Substitutions in a minibinder against a DUF3842 domain protein

A lysine on an open strand edge marks this site on the target, a DUF3842 domain-containing protein from Bacillota. Its backbone pairs with a 63-residue minibinder. All structures here are computed, and each outcome comes from comparing predicted interfaces rather than from measurement.

Target sequence: MRDTRPLVVVVDGHGGGMGKALVARLRERLPQVHVRAVGTNSAATEAMLKGGAEDGATGENAVIFNVGKADFVVGSVAILMANGLMGEISPRMAQAVGDSSAIKVLIPANRCGIRIAMGGEQPLRRYLDDCVDLIAAELQT

Starting binder sequence: MKTKEEIAQEIRELVEAQKDFRWLKIAGEDPEDLIAGFTEEEAEALFQILKRMEERKRAAREN

Modelled complex:
């Protein structure tokens, strides 16, 4: 039986902390979607899998391939930018994200990557909830 | 010479114009947050990326 659920691809890099938290919120709030973790590196992928993603893959080709199949691509705004995430997003990856027919759901990023000051955890949680709300709203139409 | 505030306004206008195409969502209620950590050059680059995406989506829909 083919999986007919909406495919939500979460793209993250570095240590995967933002993506892990996002995956956990997606799994909690939208159990009906297929959440796939696609990391720029294996640590990010593993973190997101530990957060509850159903499956995952790592690397430039994985990003290019999976964003082309997704219904939603979620991640830092840096995933649209060549050399984003301090160079972990190659120009080809950024172009593939931008060219994808998926709905892009973007999270604001701090300078030079996703580093939230000690007081920044509350803004991140709000952004994660917003991402889930935006996806949920789109699924109702 | 654009400031980050002017670039944020251009992004806000772009996001509003593309609402009917439903291809872009931004977490948070204010696009200024999207570029808060960016230099002006990075913010402008992002705007140009979003603009090209919107133009491509509009052209595909109209054809």
């Amino acid at each position: 039986m083919r999986d007919t659920r909406p495919l939500v691809v979460v793209v993250d890099g570095h240590g995967g902390g933002m993506g892990k938290a996002l995956v956990a919120r997606l799994r909690e709030r939208l159990p009906q979607v297929h959440v796939r973790a696609v990391g720029t590196n294996s640590a990010a992928t593993e973190a997101m899998l530990k957060g509850g993603a159903e499956d995952g893959a790592t690397g430039e080709n994985a990003v290019i391939f999976n964003v082309g199949k997704a219904d939603f691509v979620v991640g830092s705004v840096a995933i649209l930018m060549a050399n984003g995430l301090m160079g972990e997003i190659s120009p080809r990856m950024a172009q593939a994200v931008g060219d994808s027919s998926a709905i892009k759901v973007l999270i604001p990023a701090n300078r030079c990557g996703i580093r939230i000051a000690m007081g920044g955890e509350q803004p991140l949680r709000r952004y994660l909830d917003d991402c889930v709300d935006l996806i949920a709203a789109e699924l109702q139409t | 010479m654009k400031t980050k505030e002017e670039i944020a306004q251009e992004i806000r206008e772009l996001v509003e114009a593309q609402k009917d195409f439903r291809w872009l969502k931004i977490a948070g209620e204010d696009p200024e947050d999207l570029i808060a950590g960016f230099t002006e050059e990075e913010a402008e680059a992002l705007f140009q990326i979003l603009k090209r995406m919107e133009e491509r989506k509009r052209a595909a829909r109209e054809n």

At the start, binder residues 23 to 27 form backbone hydrogen bonds with that lysine, target Lys104, and with target Leu106. The binder's helices and a connecting loop cover target Val77, Leu80, Met81 and Pro108. Each mutant is compared with the parent sequence, meaning the best design so far.

Does R22P make a better binder in the prediction?

Result: Yes, it does, and R22P enters the parent sequence. In a binder loop, Arg22 forms a salt bridge with target Glu138 and a hydrogen bond to target Thr141. Proline gives up both but still rests against Glu138, while binder Asp33 gains a salt bridge with target Arg111. The rigid ring may steady the approach to the binder's strand.

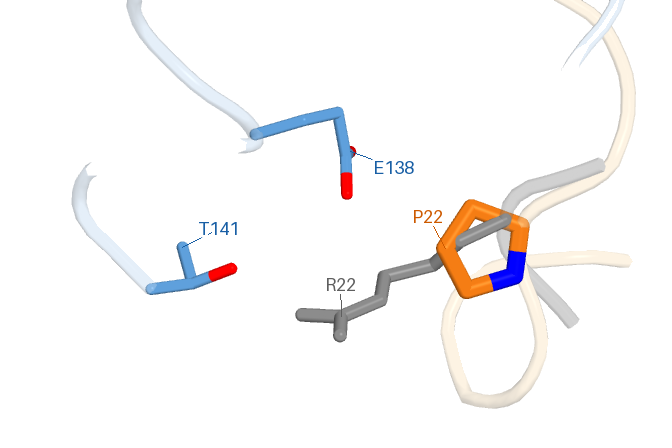
R22P near target Glu138 and Thr141, with the old side chain gray, the new one orange and target residues blue. Here and below, any dashes link polar atoms that lie close in one sampled model; a bond that most other predictions lack is treated as absent in the text.

True or false: relative to the parent sequence, W23P is predicted to favor binding.

Result: False; it is predicted to disfavor binding strongly. This loop position keeps its backbone hydrogen bond with target Lys104, but binder Pro22 leaves target Glu138 and binder Leu24 leaves Lys104. Consecutive prolines may constrain the loop too much for these neighbors to settle.

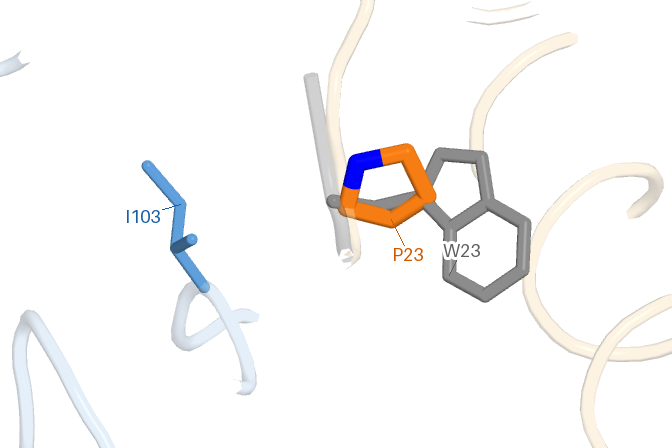
W23P beside target Ile103.

True or false: A27L strengthens predicted binding.

Result: False; predicted binding gets much weaker. Just past the binder's strand, Ala27 hydrogen-bonds to the backbone of target Leu106 and nestles against target Ile107 and Tyr127. The mutant cannot be placed reliably on the target, which suggests too little room for leucine.

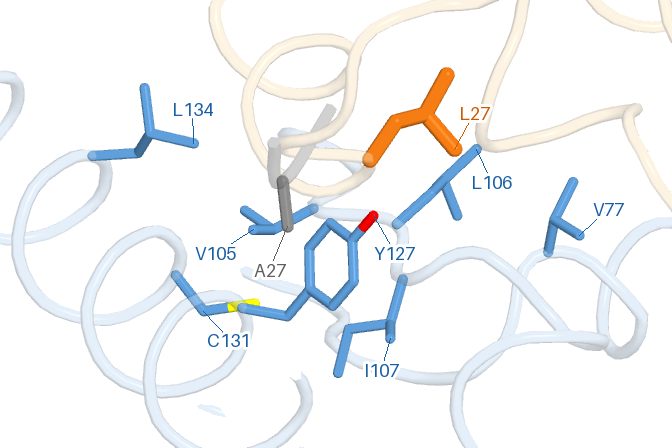
A27L overlaid on the parent's pose, with target Leu106, Ile107, Tyr127 and Cys131.

Is the D33G mutant predicted to be the better binder?

Result: No, it is predicted to be far worse. From the binder's second helix, Asp33 forms a salt bridge with target Arg111 and a hydrogen bond to target Tyr127. Glycine has no carboxylate to make either and may also loosen the helix. No dependable bound arrangement emerges.

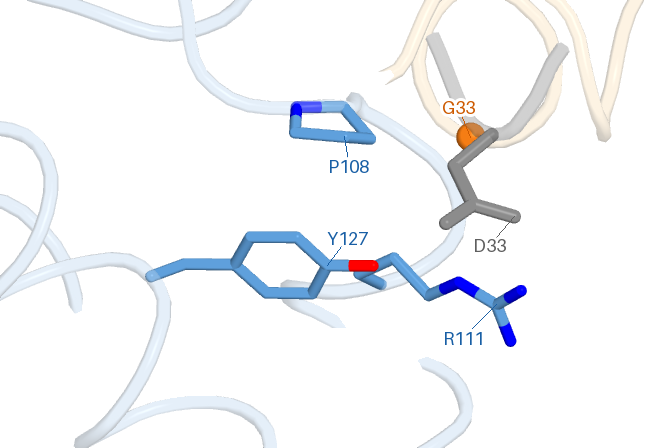
D33G overlaid on the parent's pose, with target Pro108, Arg111 and Tyr127.

Is the G28S mutant expected to keep, gain or lose binding?

Result: It is expected to lose some binding. The backbone of binder loop residue Gly28 hydrogen-bonds to target Asp130. Serine only grazes target Pro108, Tyr127 and Asp130, and binder Pro22 and Lys25 lose their packing against target Glu138. The loop may need glycine's small size or backbone freedom.

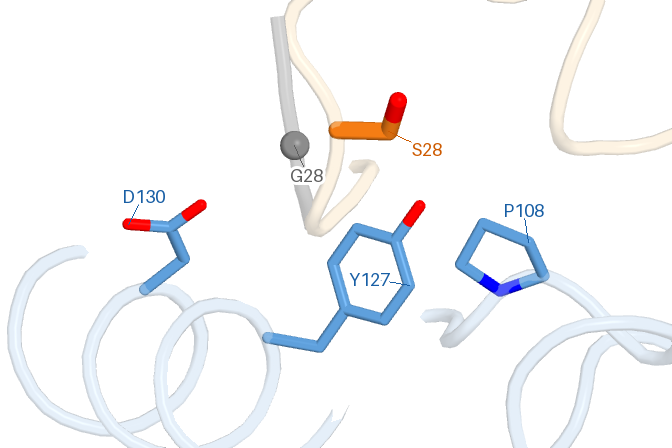
G28S with target Pro108, Tyr127 and Asp130.

Does K25V make a better binder, as modelled?

Result: No, the modelled binder is worse. Valine preserves the binder strand's backbone bonds to target Lys104 and Leu106 and its contact with target Leu134. It loses lysine's packing against target Val105 and Glu138, along with the Glu138 salt bridge, so both reach and positive charge probably matter.

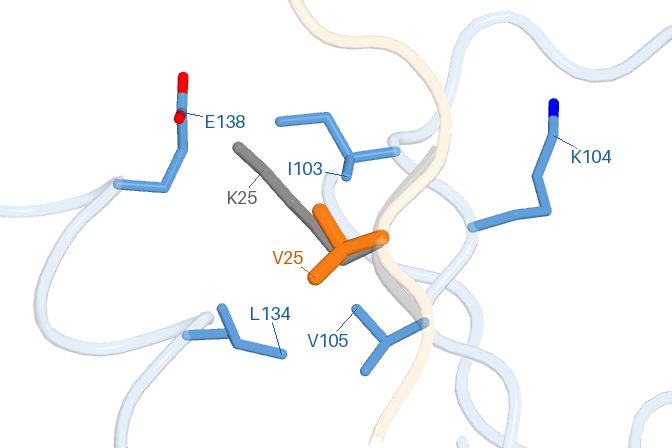
K25V with target Val105, Leu134 and Glu138.

True or false: compared with the parent sequence, L34W is expected to favor binding.

Result: False; it is expected to disfavor binding heavily. Leu34, in the binder's second helix, sits against target Val77 and Pro108, whereas tryptophan only brushes target Pro108 and Ala109. Binder Ile26 takes up contacts with target Val77, Leu106 and Pro108, but binder Ala27 leaves target Ile107 and binder Asp33 loses its bond to target Tyr127. The bulky ring seems to force a poorer fit.

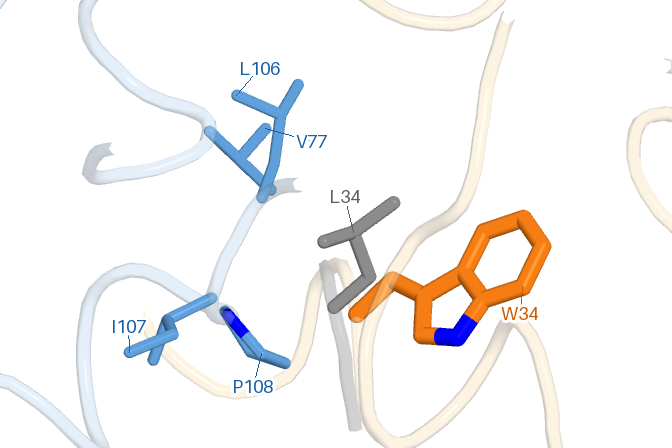
L34W with target Val77, Leu106, Ile107 and Pro108.

True or false: I26G strengthens computed binding.

Result: False; computed binding falls sharply, and the mutant's placement is uncertain. Binder Ile26 makes only glancing contact with target Leu106 and Leu134, so its contacts do not explain the loss. Isoleucine favors strand geometry, and glycine may leave the pairing strand too flexible.

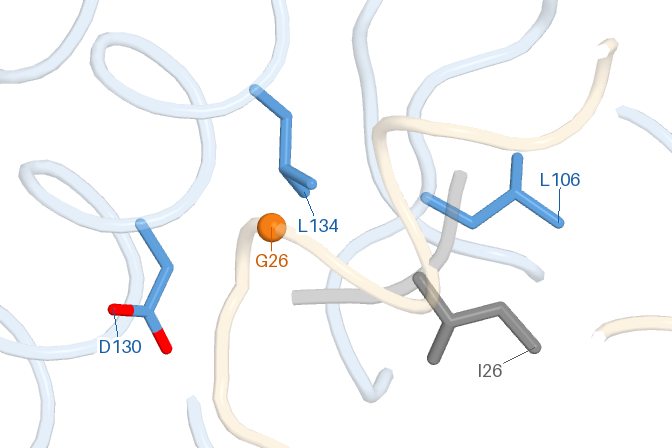
I26G overlaid on the parent's pose, with target Leu106, Asp130 and Leu134.

Is the A27R mutant predicted to bind better than the parent sequence?

Result: No, it is predicted to bind far worse. Arginine lies against target Tyr127 and Asp130 but loses alanine's backbone bond to target Leu106 and its contact with target Ile107. Binder Gly28 also loses its bond to Asp130. Nearby target Arg126 may repel the new charge, though the similar outcome with leucine points to size.

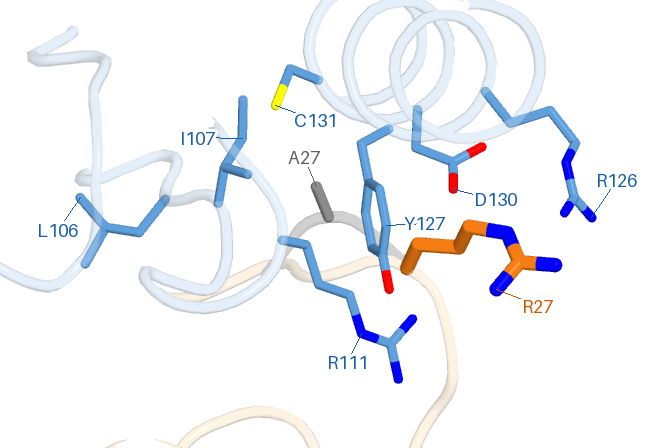
A27R with target Ile107, Arg126, Tyr127 and Asp130.

Should we expect the A27M mutant to keep, gain or lose binding?

Result: It is expected to lose a great deal, and no convincing complex is found. Methionine is flexible and uncharged, yet it fails to replace alanine against target Ile107 and Tyr127. This supports the inference that space is the limit.

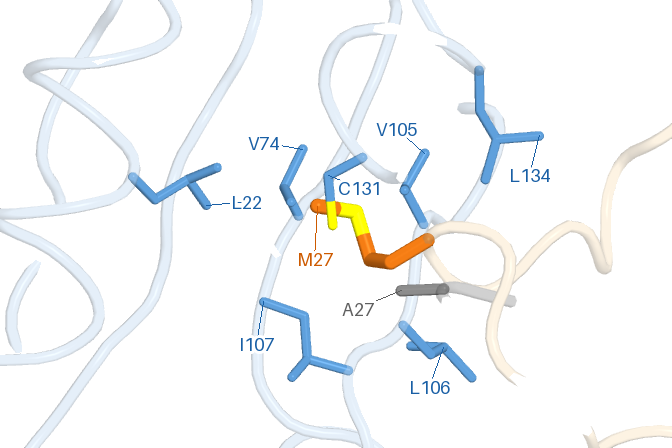
A27M overlaid on the parent's pose, with target Val105, Ile107, Cys131 and Leu134.

Does L24F improve the binder in the prediction?

Result: Yes, it does, and L24F joins R22P in the parent sequence. Phenylalanine on the binder's strand touches the same target residues as leucine, Lys104 and Leu106, while binder Pro22 loses contact with target Glu138. No new partner explains the gain, but the broad ring may better cover the nonpolar parts of those side chains.

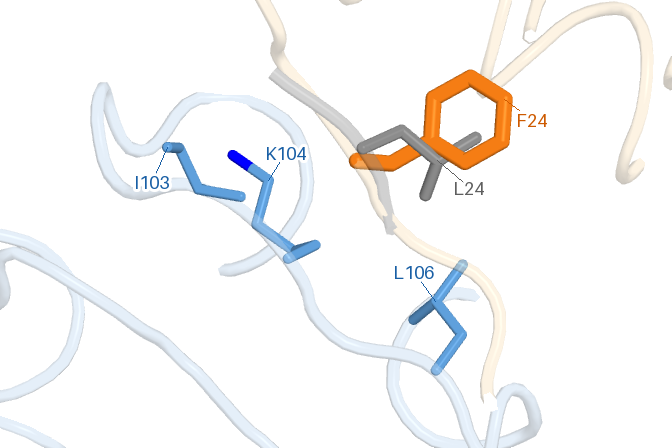
L24F with target Ile103, Lys104 and Leu106.

True or false: relative to the parent sequence, E29G would favor modelled binding.

Result: True; modelled binding improves, and E29G is carried forward. Binder loop residue Glu29 has no lasting target contact, and glycine merely skims target Asp130. Elsewhere, binder Pro22 regains target Glu138, and binder Arg56 hydrogen-bonds to the backbone of target Gly98. Removing a negative charge near Asp130 may help, as may a more pliable loop.

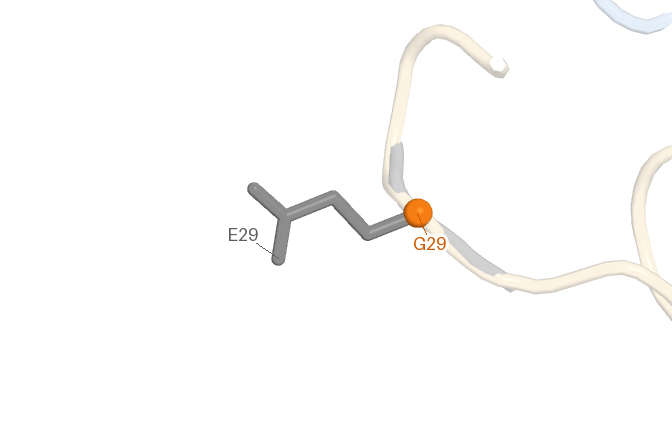
E29G, with no target residue near enough to be drawn.

True or false: E42L strengthens predicted binding.

Result: False; predicted binding is far weaker, with no trustworthy placement on the target. Glu42, in the binder's third helix, scarcely reaches target Met81, so the contacts leave this result unexplained. Lying near a hydrophobic residue is apparently not enough to make a position suit leucine.

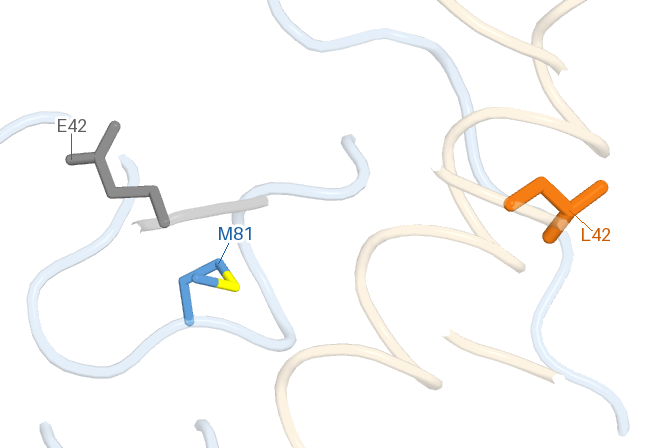
E42L overlaid on the parent's pose, with target Met81.

Is the A27L mutant predicted to be the better binder when the parent sequence includes L24F/E29G?

Result: No, it is again predicted to be far worse, and its bound position is unresolved. The changes on either side apparently make no extra room where binder Ala27 meets target Ile107 and Tyr127.

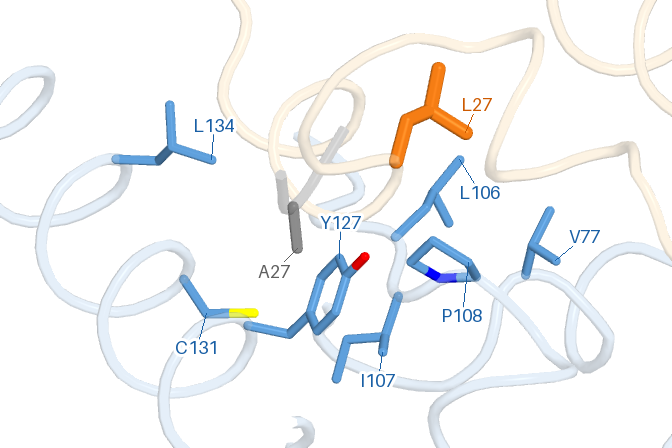
A27L overlaid on the updated parent's pose, with target Ile107, Pro108, Tyr127 and Cys131.

In this parent sequence, is G28S expected to keep, gain or lose binding?

Result: It is expected to lose some binding. This time serine keeps the backbone bond to target Asp130 and leans on target Tyr127. However, binder Pro22 leaves target Glu138, and binder Arg56 loses its bond to target Gly98. A side chain here may shift how the whole binder sits.

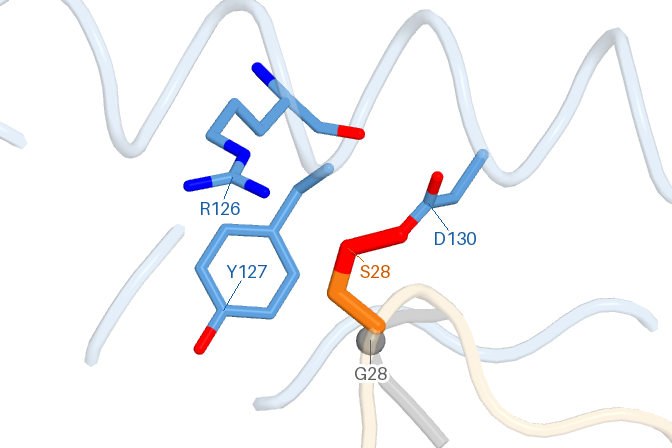
G28S with target Arg126, Tyr127 and Asp130.

Does K57E make a better binder, as computed?

Result: No, computed binding is about the same, and the parent sequence keeps Lys57. From the binder's third helix, this lysine hydrogen-bonds to the backbone of target Ser101, while glutamate only brushes target Ser100 and Ser101. The bond probably contributes little.

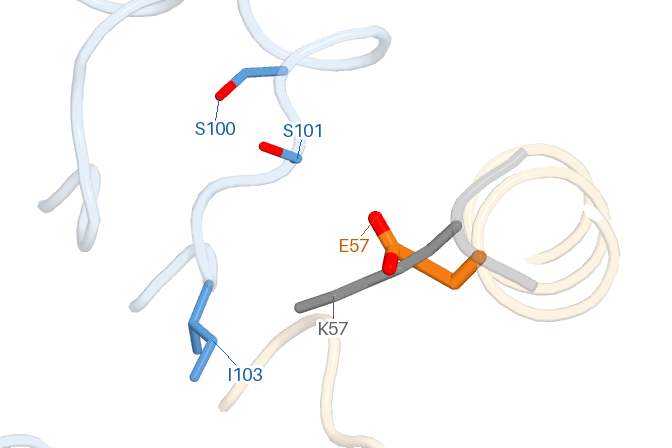
K57E with target Ser100, Ser101 and Ile103.

True or false: against the parent sequence, G28N is predicted to favor binding.

Result: False; it is predicted to disfavor binding. Like serine in this parent sequence, asparagine keeps the bond to target Asp130 and touches target Tyr127, while binder Pro22 and Arg56 lose their links to target Glu138 and Gly98. Binder Asp33 also comes off target Pro108. The loop again appears to prefer glycine.

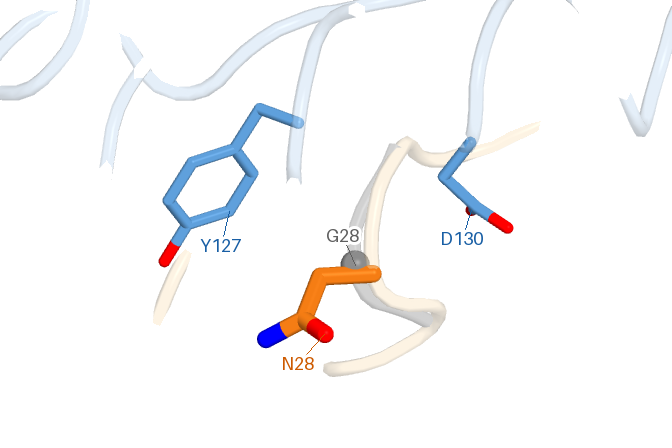
G28N with target Tyr127 and Asp130.

True or false: W23F strengthens modelled binding.

Result: False; modelled binding is essentially unchanged, and binder Trp23 stays. Both residues meet target Lys104 through a backbone hydrogen bond. Taken with the proline mutant, this suggests that backbone shape matters more here than ring size.

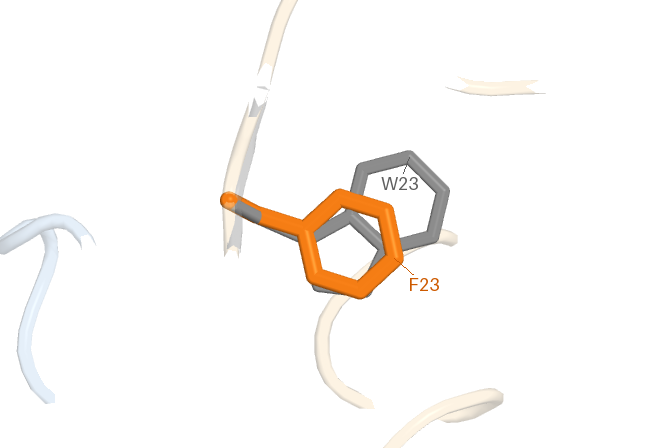
W23F, with no target residue near enough to be drawn.

The best design overall carries the substitutions R22P/L24F/E29G. It is predicted to bind far better than the starting sequence, and its interface is modelled with confidence.

Final binder sequence: MKTKEEIAQEIRELVEAQKDFPWFKIAGGDPEDLIAGFTEEEAEALFQILKRMEERKRAAREN

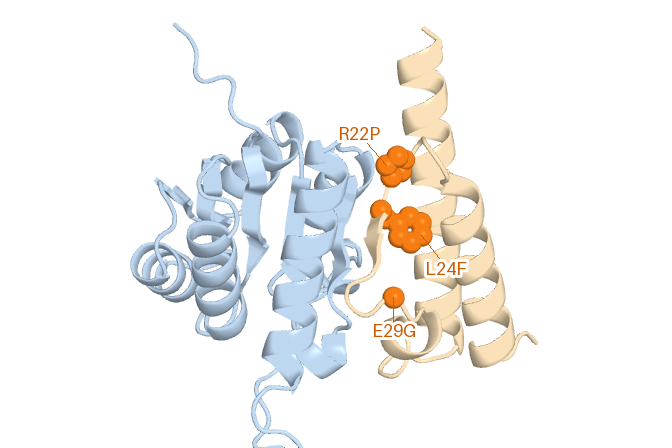
The final complex, with the target pale blue, the binder pale orange and the R22P/L24F/E29G positions as orange spheres.

For this target, the predictions favor a binder whose residues 23, 25 and 27 pair with the backbone of target Lys104 and Leu106. Along that binder stretch, they prefer proline at 22, an aromatic ring at 24, a long positive side chain at 25 reaching target Glu138, and a strand-forming residue at 26. The following loop does best small, with alanine at 27 and glycines at 28 and 29.

Beyond the strand, the favored design sets binder Asp33 against target Arg111 and Tyr127, and binder Arg56 against target Asp99. Hydrophobic binder residues Leu34, Phe38, Leu46, Ile49 and Met53 cover the patch around target Val77, Leu80 and Met81, although only Leu34 among them is varied here. On the binder, the predictions argue against bulk at 27, tryptophan at 34, serine or asparagine at 28, proline at 23, valine at 25, glycine at 26 or 33, and leucine at 42.